# Designing an antibody Fv against the NrdR ATP-cone domain

The target is the ATP-cone domain of the transcriptional repressor NrdR from Thermoanaerobacter sp.

Target sequence: ILVIKKDNRREVYDRDKILKGMIKACEKRPVPIKVLEEITDEIDKRIINSMEREITSTEIGEMVMEKLKNVDEVAYVRFASVYRQFKDINT

Starting heavy (HC) and light (LC) chains, each numbered sequentially: VH: EVQLVESGAEVKKPGSSVKVSCKASGGTLSNYIYTWVRQAPGQGLEWVGGFTDDFDTENYAQKFQGRVTITADESTSTAYMELTSLTSEDTAVYYCAREEFYGPEKHIPWGQGTLVTVSS VL: DIQLTQSPSSLSASVGDRVTITCQASQDIYEDLNWYQQKPGKAPNLLIYDADTLQTGVPSRFRGSGSGTDFTFTISSLQPEDIATYYCQQDLLLPSTFGQGTRLEIK

Here is the predicted structure of the unmutated complex.
């Protein structure tokens, strides 16, 4: 499975990038690593079960934000800021 | 362990462009944030923008939006910042920094800085 | 953008003094505040991250505290090598922002 970057570069899909990104967003937050591993497994299954050969980095980012929104507000804001350039914590 | 070496000082005319490079020696490959910060003579630090390899996102401070492009080449461990439509207000030292994602400690090596002088 | 305001803008102190610098954020940034030291002609150097965590190799006389919008940086006993400009930086939201800096001199 290839990840299509915003500049149309192609990169081999790597599920560990999803987990690593969430670990970073949850730094110093009371979120167990097991929760992040379970979320990573859910997203990974969703990507693999789609049977698509390609997926956009945008689609992956949206899946991560959907999951983090229900896990920890600060982790969501940290991740979403990088991804969507939020200017206000209330969004 | 990681050293960031920036390209040499540049003197530019107004209206031109500059591309500063930042090469990481001994670096590892993925999961980095590349950050560019500038400092005009006698002034404070100003965040220019960054590029996150995860999810392929770039973010720029509003004042640089449309004039700056930040890229990275993992194969050469080199980040680039290109700033266009230069004015004398862009005269500054430009620093690169690279944050690694993992571990309980935060490691942010900085480059030595690249002086860009914009003069008529 | 999140604005950071440092106080004071400059100060002079004697070796051995306790030095205190404050940083106020325009909105809640939780603990996502870093403190940098910059000596003349050098790149900034990270001293404290996540408000209160000392970077490896940084002397224990440096301390950070605070959360939310009000943060404090303290040098418990000022040393001659601490002459520098100090900056706070928030990294909760992009674009990341810096305080205007506090220039520290020794009398």
């Amino acid at each position: 499975i290839l990840v299509i970057k915003k500049d149309n570069r192609r990169e081999v899909y790597d599920r560990d990038k999803i987990l690593k990104g969430m670990i970073k967003a949850c730094e110093k937050r009371p979120v167990p690593i097991k929760v992040l591993e379970e979320i990573t497994d859910e997203i990974d299954k969703r990507i693999i079960n789609s049977m698509e050969r390609e997926i956009t980095s945008t689609e992956i980012g949206e899946m991560v934000m959907e999951k983090l929104k229900n896990v920890d507000e600060v982790a969501y804001v940290r991740f979403a800021s990088v991804y969507r350039q939020f200017k206000d914590i209330n969004t | 362990e990681v050293q960031l070496v920036e390209s040499g000082a540049e003197v530019k005319k107004p209206g031109s462009s500059v591309k500063v490079s930042c090469k990481a020696s001994g670096g590892t490959l993925s999961n980095y944030i590349y950050t560019w910060v500038r400092q005009a003579p006698g002034q404070g630090l100003e965040w220019v923008g960054g590029f996150t390899d995860d999810f392929d996102t770039e973010n720029y401070a509003q004042k640089f939006q449309g004039r700056v492009t930040i890229t990275a080449d993992e194969s050469t461990s080199t980040a680039y910042m290109e700033l266009t439509s230069l004015t004398s207000e862009d005269t500054a030292v430009y620093y690169c920094a690279r944050e690694e994602f993992y571990g309980p400690e935060k490691h942010i090596p900085w480059g030595q800085g690249t002086l860009v002088t914009v003069s008529s | 953008d999140i604005q950071l305001t440092q106080s004071p803008s400059s100060l002079s102190a004697s070796v051995g003094d306790r030095v205190t610098i404050t940083c106020q954020a325009s909105q809640d940034i939780y603990e996502d505040l870093n403190w940098y030291q910059q000596k003349p002609g050098k790149a900034p150097n990270l001293l404290i991250y996540d408000a209160d965590t000392l970077q490896t190799g940084v002397p224990s006389r440096f301390r950070g505290s605070g959360s939310g919008t009000d943060f404090t940086f303290t040098i418990s006993s000022l040393q001659p090598e601490d002459i520098a400009t100090y900056y706070c930086q928030q990294d909760l939201l992009l674009p990341s922002t810096f305080g205007q800096g506090t220039r520290l001199e020794i009398k």

All structures and binding effects here are predicted by computation, not measured in a laboratory.

## The third loops of both chains

We begin with HC p.Tyr102Arg / LC p.Leu94Met. Tyr102 lies against target Lys20 and Ile23, while Leu94 touches target Val82 and hydrogen-bonds through its backbone to Ser81. With these mutations, the binder is predicted to grip about as well as the parent. Arg102 finds no steady partner, but Met94 keeps both contacts, as another flexible, greasy residue might.

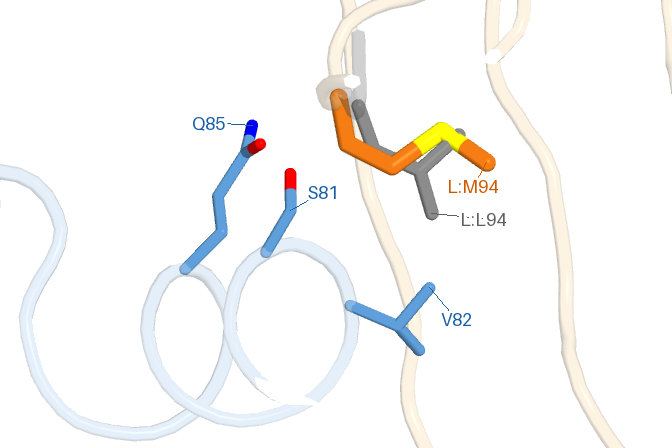
LC p.Leu94Met near target Ser81, Val82 and Gln85, with the old side chain gray, the new one orange and target residues blue. Throughout, dashed lines are the polar contacts of just the one model drawn; the text goes by what most predictions agree on, which may be fewer bonds.

HC p.Phe101Tyr adds a hydroxyl to a ring resting on target Lys24. Once it is introduced, modelled binding is neither tighter nor weaker. Tyr101 also reaches target Lys20 and Gly21, so touching more residues need not bring a gain.

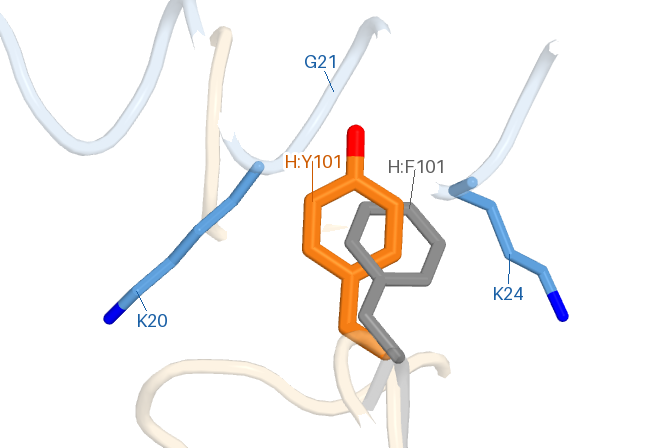
HC p.Phe101Tyr with target Lys20, Gly21 and Lys24.

HC p.Asn31Glu / LC p.Leu94Phe alters a first-loop residue grazing target Lys17 and Lys20, along with the leucine on target Val82. The predicted hold is essentially unchanged. Glu31 forms no lasting contact despite the nearby lysines, and Phe94 keeps the bond to target Ser81, which needs only its backbone.

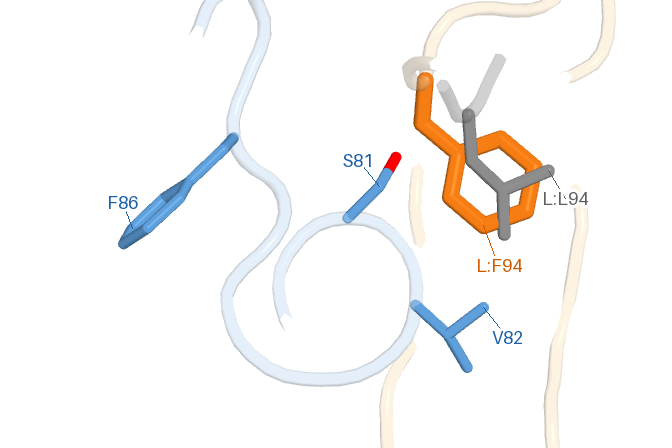
LC p.Leu94Phe with target Ser81, Val82 and Phe86.

## The second heavy-chain loop and its neighbours

In HC p.Phe55Tyr/p.Tyr102Phe, the old rings lie on target Gly61 and Phe79, and on target Lys20 and Ile23, respectively. The computed reading is probably no real difference in affinity. Tyr55 adds target Tyr83, and Phe102 covers target Lys20 and Gly21. HC Asp56 loses its salt bridge to target Arg9, perhaps offsetting any benefit.

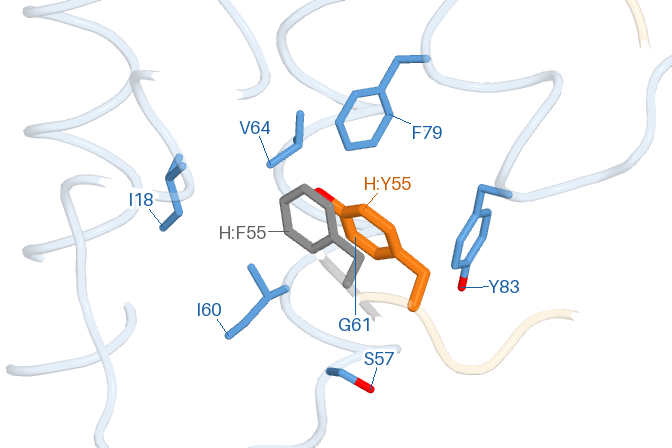
HC p.Phe55Tyr among target Gly61, Phe79 and Tyr83.

HC p.Phe55Tyr/p.Asp56Gly pairs the same ring change with removal of an acid that touches target Lys5, hydrogen-bonds to the Lys6 backbone and bridges to Arg9. This variant is expected to bind about the same. The pose shifts, Tyr55 moves toward target Glu11 and Lys17, and Gly56 makes no steady contact. Asp56 appears dispensable, perhaps because its attractions come with repulsion from target Asp7.

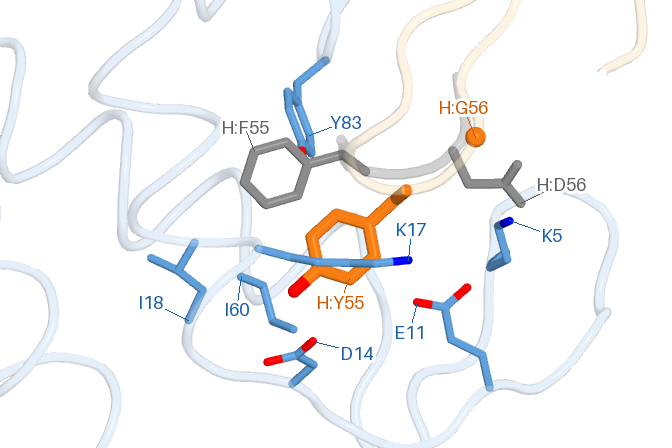
HC p.Phe55Tyr/p.Asp56Gly near target Lys5, Glu11, Lys17 and Tyr83, with the parent laid onto the new pose.

## The light-chain loops

Next comes HC p.Phe55Ile / LC p.Tyr30Ile/p.Asp32Asn/p.Leu93Glu. Besides the ring on target Phe79, it replaces Tyr30 on target Val74 and Ile89, Asp32 bridging to target Arg78, and Leu93 against target Asp88. With these mutations, the predicted grip is far worse. No reliable pose emerges. Lost rings, a neutralized salt bridge and an acid placed beside an acid are all plausible causes.

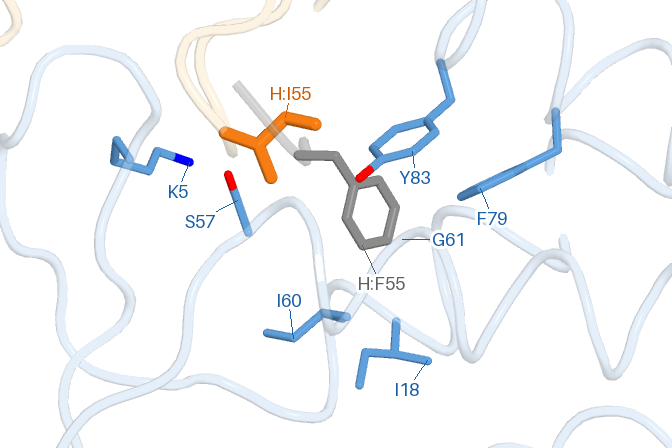
HC p.Phe55Ile laid onto the parent's pose, near target Gly61, Phe79 and Tyr83.

LC p.Leu92Asp/p.Pro95Arg changes a leucine on target Val77 and a proline with no steady partner. Once both are in place, the binder is predicted to be much weaker. Its placement is uncertain, but a carboxylate suits a valine surface poorly, and losing proline may loosen the loop.

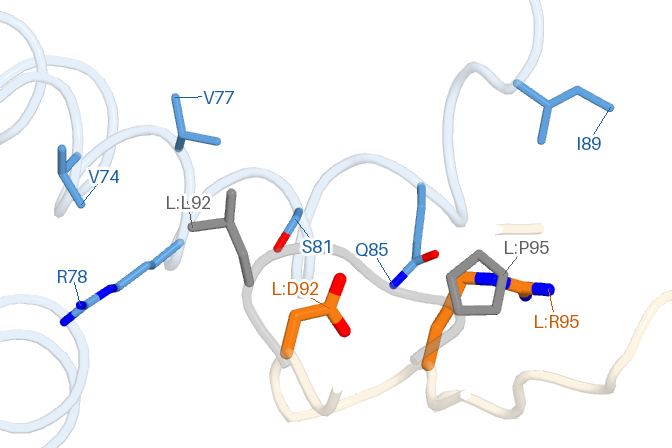
LC p.Leu92Asp/p.Pro95Arg near target Val77, Arg78 and Ser81.

## Around the target's N-terminal strands and Lys17

Consider HC p.Asp56Ser/p.Glu58Tyr/p.Tyr102Trp/p.Lys106Glu. Asp56 engages target Lys5, Lys6 and Arg9, and the Glu58 backbone bonds to target Gln85. Tyr102 lies on target Lys20 and Ile23, and Lys106 sits near the like charge of target Lys24. The effect on the modelled hold is negligible. In a shifted pose, Ser56 hydrogen-bonds to target Asp7 and Arg9, and Trp102 spreads from target Lys17 to Phe79. Tyr58 and Glu106 make little contact and HC Asp53 loses its bridge to target Lys17, so gains and losses may cancel.

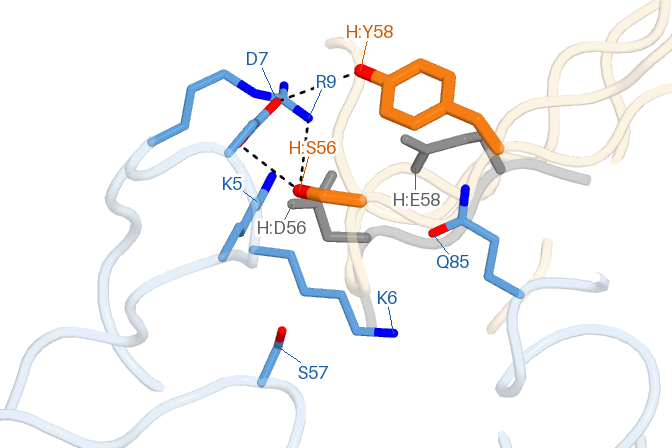
HC p.Asp56Ser/p.Glu58Tyr near target Lys6, Asp7, Arg9 and Gln85.

HC p.Asp53Tyr/p.Phe55His/p.Asp56Tyr / LC p.Leu93Ile replaces acids bridging to target Lys17 and Arg9, the ring on target Phe79 and the leucine on target Asp88. The prediction is probably no real change in affinity. The binder resettles, with Tyr53 on target Lys24 and Arg78, Tyr56 on target Val3, Glu11 and Lys17, and Ile93 on target Val77 and Ser81. His55 only brushes the target, but the new packing may compensate.

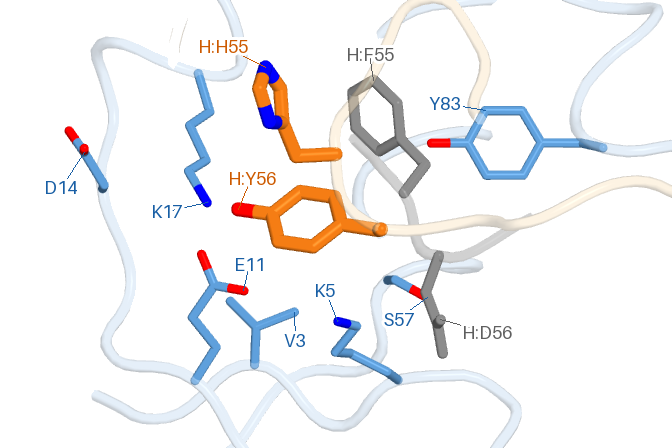
HC p.Phe55His/p.Asp56Tyr near target Val3, Glu11 and Lys17.

## Across both chains

HC p.Asp54Glu / LC p.Glu31Asp/p.Asp52Glu/p.Leu92Val preserves every charge. Asp54 skims target Lys17 and Gly21, Glu31 skims target Arg29, Asp52 bridges to target Lys28, and Leu92 meets target Val77. This variant is predicted to bind worse. Without a trustworthy pose, we can only infer that side-chain length matters somewhere in the set.

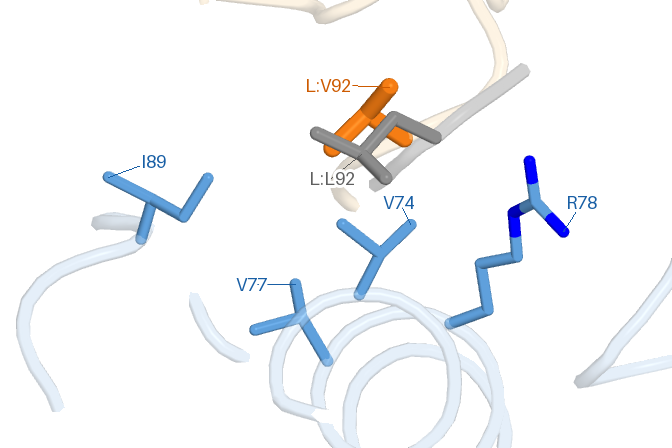
LC p.Leu92Val laid onto the parent's pose, near target Val74, Val77 and Arg78.

In HC p.Thr52Ala/p.Phe55Tyr/p.Phe101Leu / LC p.Leu94Ile, Thr52 and Leu94 both start on target Val82, Phe55 on target Gly61 and Phe79, and Phe101 on target Lys24. With these mutations, the binder is predicted to grip better, and it becomes the parent. The pose shifts: Ala52 scarcely reaches target Val82, while Tyr55, Leu101 and HC Ile33 gather around it. Ile94 meets target Ser81 and Phe86, and HC Asp54 takes over the bridge to target Lys17. Better nonpolar packing is a reasonable explanation, though no single mutation can be credited.

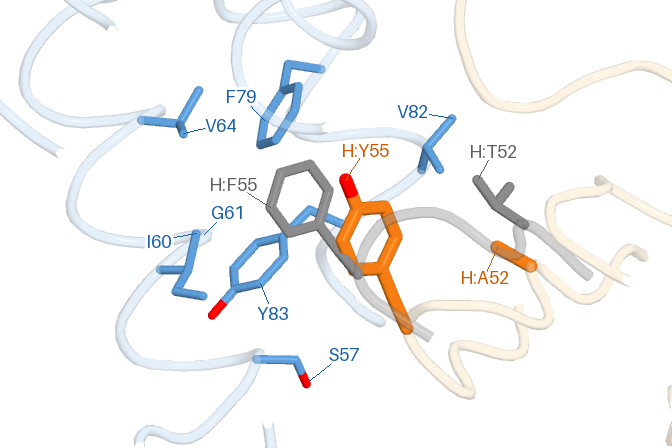
HC p.Thr52Ala/p.Phe55Tyr near target Phe79, Val82 and Tyr83.

## The heavy-chain rim

HC p.Pro104Leu changes a third-loop proline that just grazes target Glu27. Once it is introduced, modelled binding is tighter, and the mutation is carried forward. Leu104 has no steady target partner, so the contacts do not explain the gain.

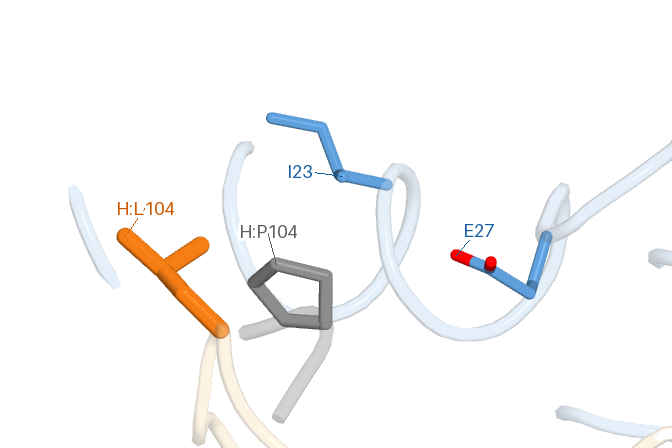
HC p.Pro104Leu near target Ile23 and Glu27.

HC p.Asp56Gly now appears alone, removing an acid that touches target Lys6 and lies close to Asp7. The predicted hold is neither tighter nor looser. Gly56 barely reaches the target, and HC Thr57 moves its hydrogen bond from the backbone of target Val82 to that of Tyr83. Again, the acid seems to contribute little overall.

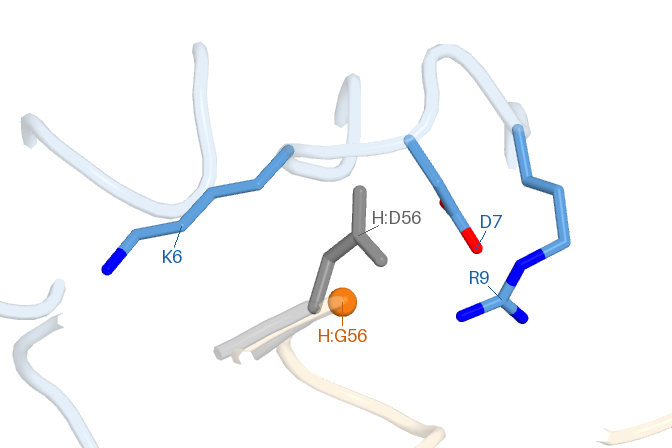
HC p.Asp56Gly near target Lys6, Asp7 and Arg9.

## Facing target Lys28 and Arg78

HC p.Leu101Gly / LC p.Tyr30Asp/p.Asp50Asn/p.Asp52Thr removes a leucine now only brushing target Lys24 and Val82, the ring on target Val74, and two acids at target Lys28. The computed reading is probably a large loss of affinity. No dependable pose is found. The missing Asp52 salt bridge and a charge facing valine are possible reasons.

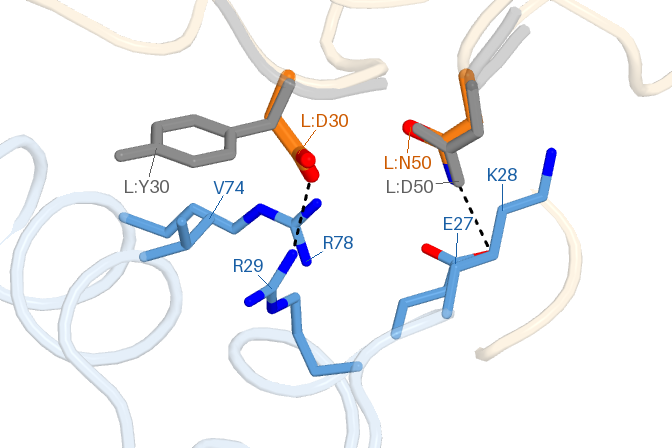
LC p.Tyr30Asp/p.Asp50Asn near target Glu27, Lys28 and Val74.

In HC p.Tyr55Asp/p.Asp56Asn / LC p.Asp32Ser/p.Thr53Arg, Tyr55 starts on target Phe79, Val82 and Tyr83, and Asp56 on target Lys6. Asp32 bridges to target Arg78, and Thr53 hydrogen-bonds to target Lys28. This variant is expected to bind far worse. Its pose is unresolved, but it plausibly puts an acid in a nonpolar patch, breaks a salt bridge and sets arginine against lysine.

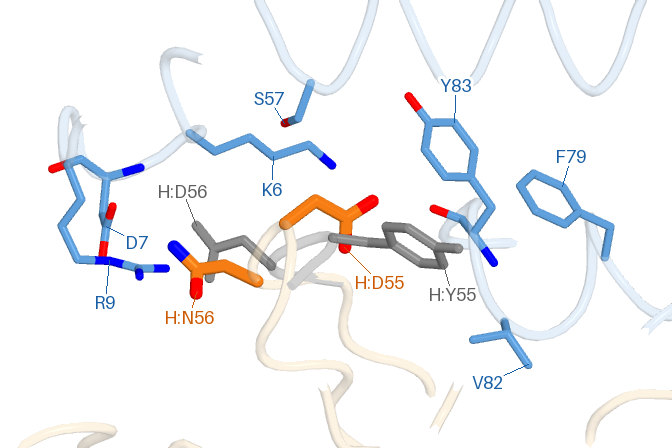
HC p.Tyr55Asp/p.Asp56Asn laid onto the parent's pose, near target Lys6, Phe79, Val82 and Tyr83.

## Along the target's lysine-rich helix

HC p.Ala52Leu/p.Asp54Asn/p.Tyr102Asn / LC p.Ile94Leu changes Ala52 beside target Val82, Asp54 bridging to target Lys5 and Lys17, Tyr102 on target Lys17, Lys20 and Gly21, and Ile94 on target Ser81. With these mutations, the modelled grip is much worse. The binder adopts a different pose, with Leu52 on target Lys20 and Lys24, and Leu94 on target Val82. Asn54 touches target Gly21 and Asn102 hardly engages, so the lost bridges and ring packing may both matter.

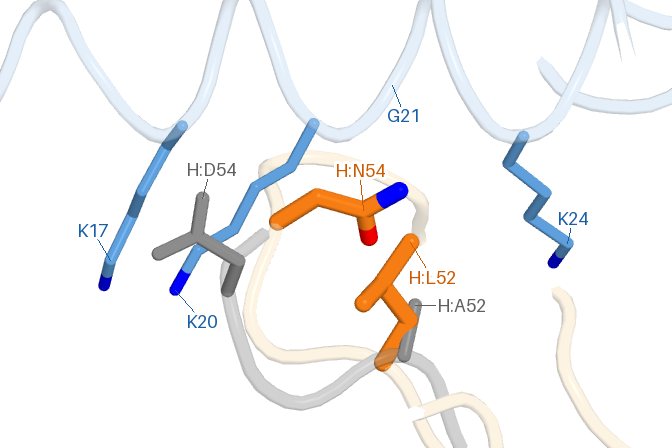
HC p.Ala52Leu/p.Asp54Asn near target Lys17, Lys20, Gly21 and Lys24, with the parent laid onto the new pose.

HC p.Glu100Asp / LC p.Asp50Glu shortens an acid whose backbone bonds to target Lys24, and lengthens one beside target Glu27 and Lys28. Once they are introduced, predicted binding is tighter, giving a new parent. Asp100 has no steady contact, while Glu50 keeps its backbone bond to target Lys28 and now lies against Glu27 despite the like charge. HC Ser30 gains a hydrogen bond to target Lys17, and HC Asp53 replaces Asp54 in bridging to target Lys5. The benefit may therefore be indirect.

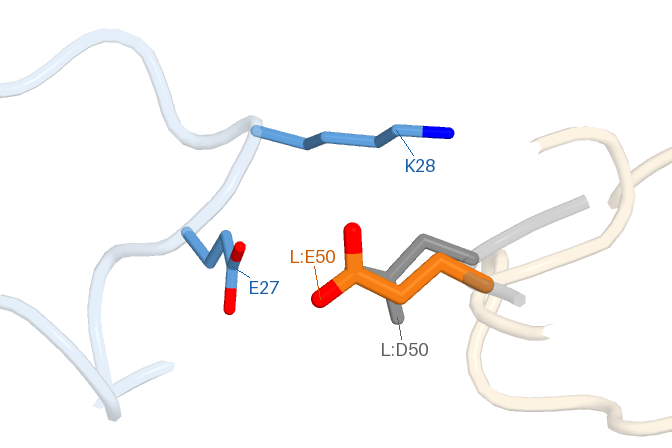
LC p.Asp50Glu with target Glu27 and Lys28.

HC p.Tyr102Glu / LC p.Ile94Leu replaces the ring over target Lys17, Lys20 and Gly21, and the isoleucine on target Ser81 and Phe86. The predicted hold is far looser. Glu102 bridges to target Lys17, HC Ser30 loses its bond there, and Leu94 moves to target Gln85. A salt bridge may be a poor substitute for broad packing. However, both steep losses involving HC 102 also restore LC Leu94, so the causes cannot be separated.

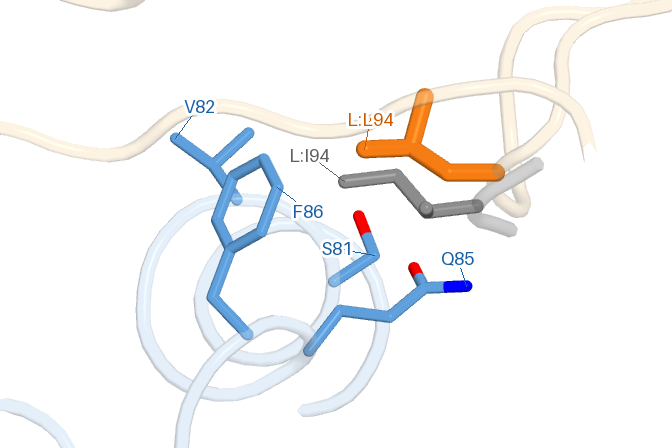
LC p.Ile94Leu near target Ser81, Val82, Gln85 and Phe86.

## What the target asks of a binder

The best design is predicted to bind far better than the starting one, with a confidently modelled interface. It carries HC p.Thr52Ala/p.Phe55Tyr/p.Glu100Asp/p.Phe101Leu/p.Pro104Leu / LC p.Asp50Glu/p.Leu94Ile.

Its sequence: VH: EVQLVESGAEVKKPGSSVKVSCKASGGTLSNYIYTWVRQAPGQGLEWVGGFADDYDTENYAQKFQGRVTITADESTSTAYMELTSLTSEDTAVYYCAREDLYGLEKHIPWGQGTLVTVSS VL: DIQLTQSPSSLSASVGDRVTITCQASQDIYEDLNWYQQKPGKAPNLLIYEADTLQTGVPSRFRGSGSGTDFTFTISSLQPEDIATYYCQQDLLIPSTFGQGTRLEIK

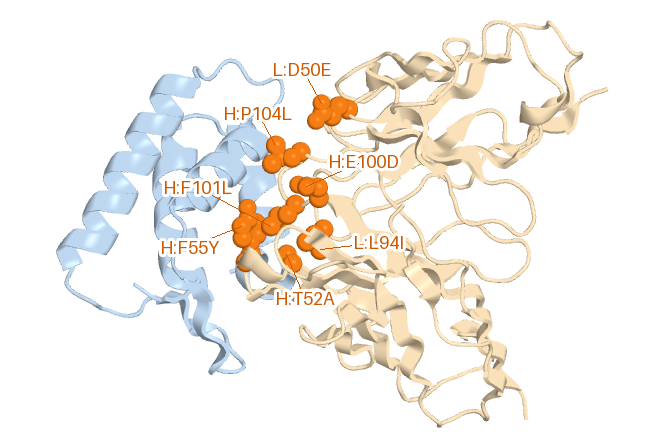
The whole final complex, with the target pale blue, the binder pale orange and side chains that differ from the start as orange spheres.

The predictions favor nonpolar and aromatic cover for the target's C-terminal region: HC Tyr55 on Phe79, Val82 and Tyr83, LC Tyr30 on Val74, LC Leu92 on Val77, and LC Ile94 and Pro95 on Phe86. They also favor a large side chain at HC 102, with tyrosine lying across target Lys17, Lys20 and Gly21.

Around this packing, they favor acids facing the target's basic residues: HC Asp53 at Lys5 and Arg9, HC Asp54 at Lys17, LC Asp32 at Arg78, and LC Asp52 at Lys28. HC 56 tolerates varied side chains, and HC Leu104 helps without an evident contact.

The predictions disfavor charges on the nonpolar patches, loss of the light-chain salt bridges, and smaller polar residues at HC 102 combined with LC Leu94. These warnings come from combined mutations, so each individual assignment remains an inference.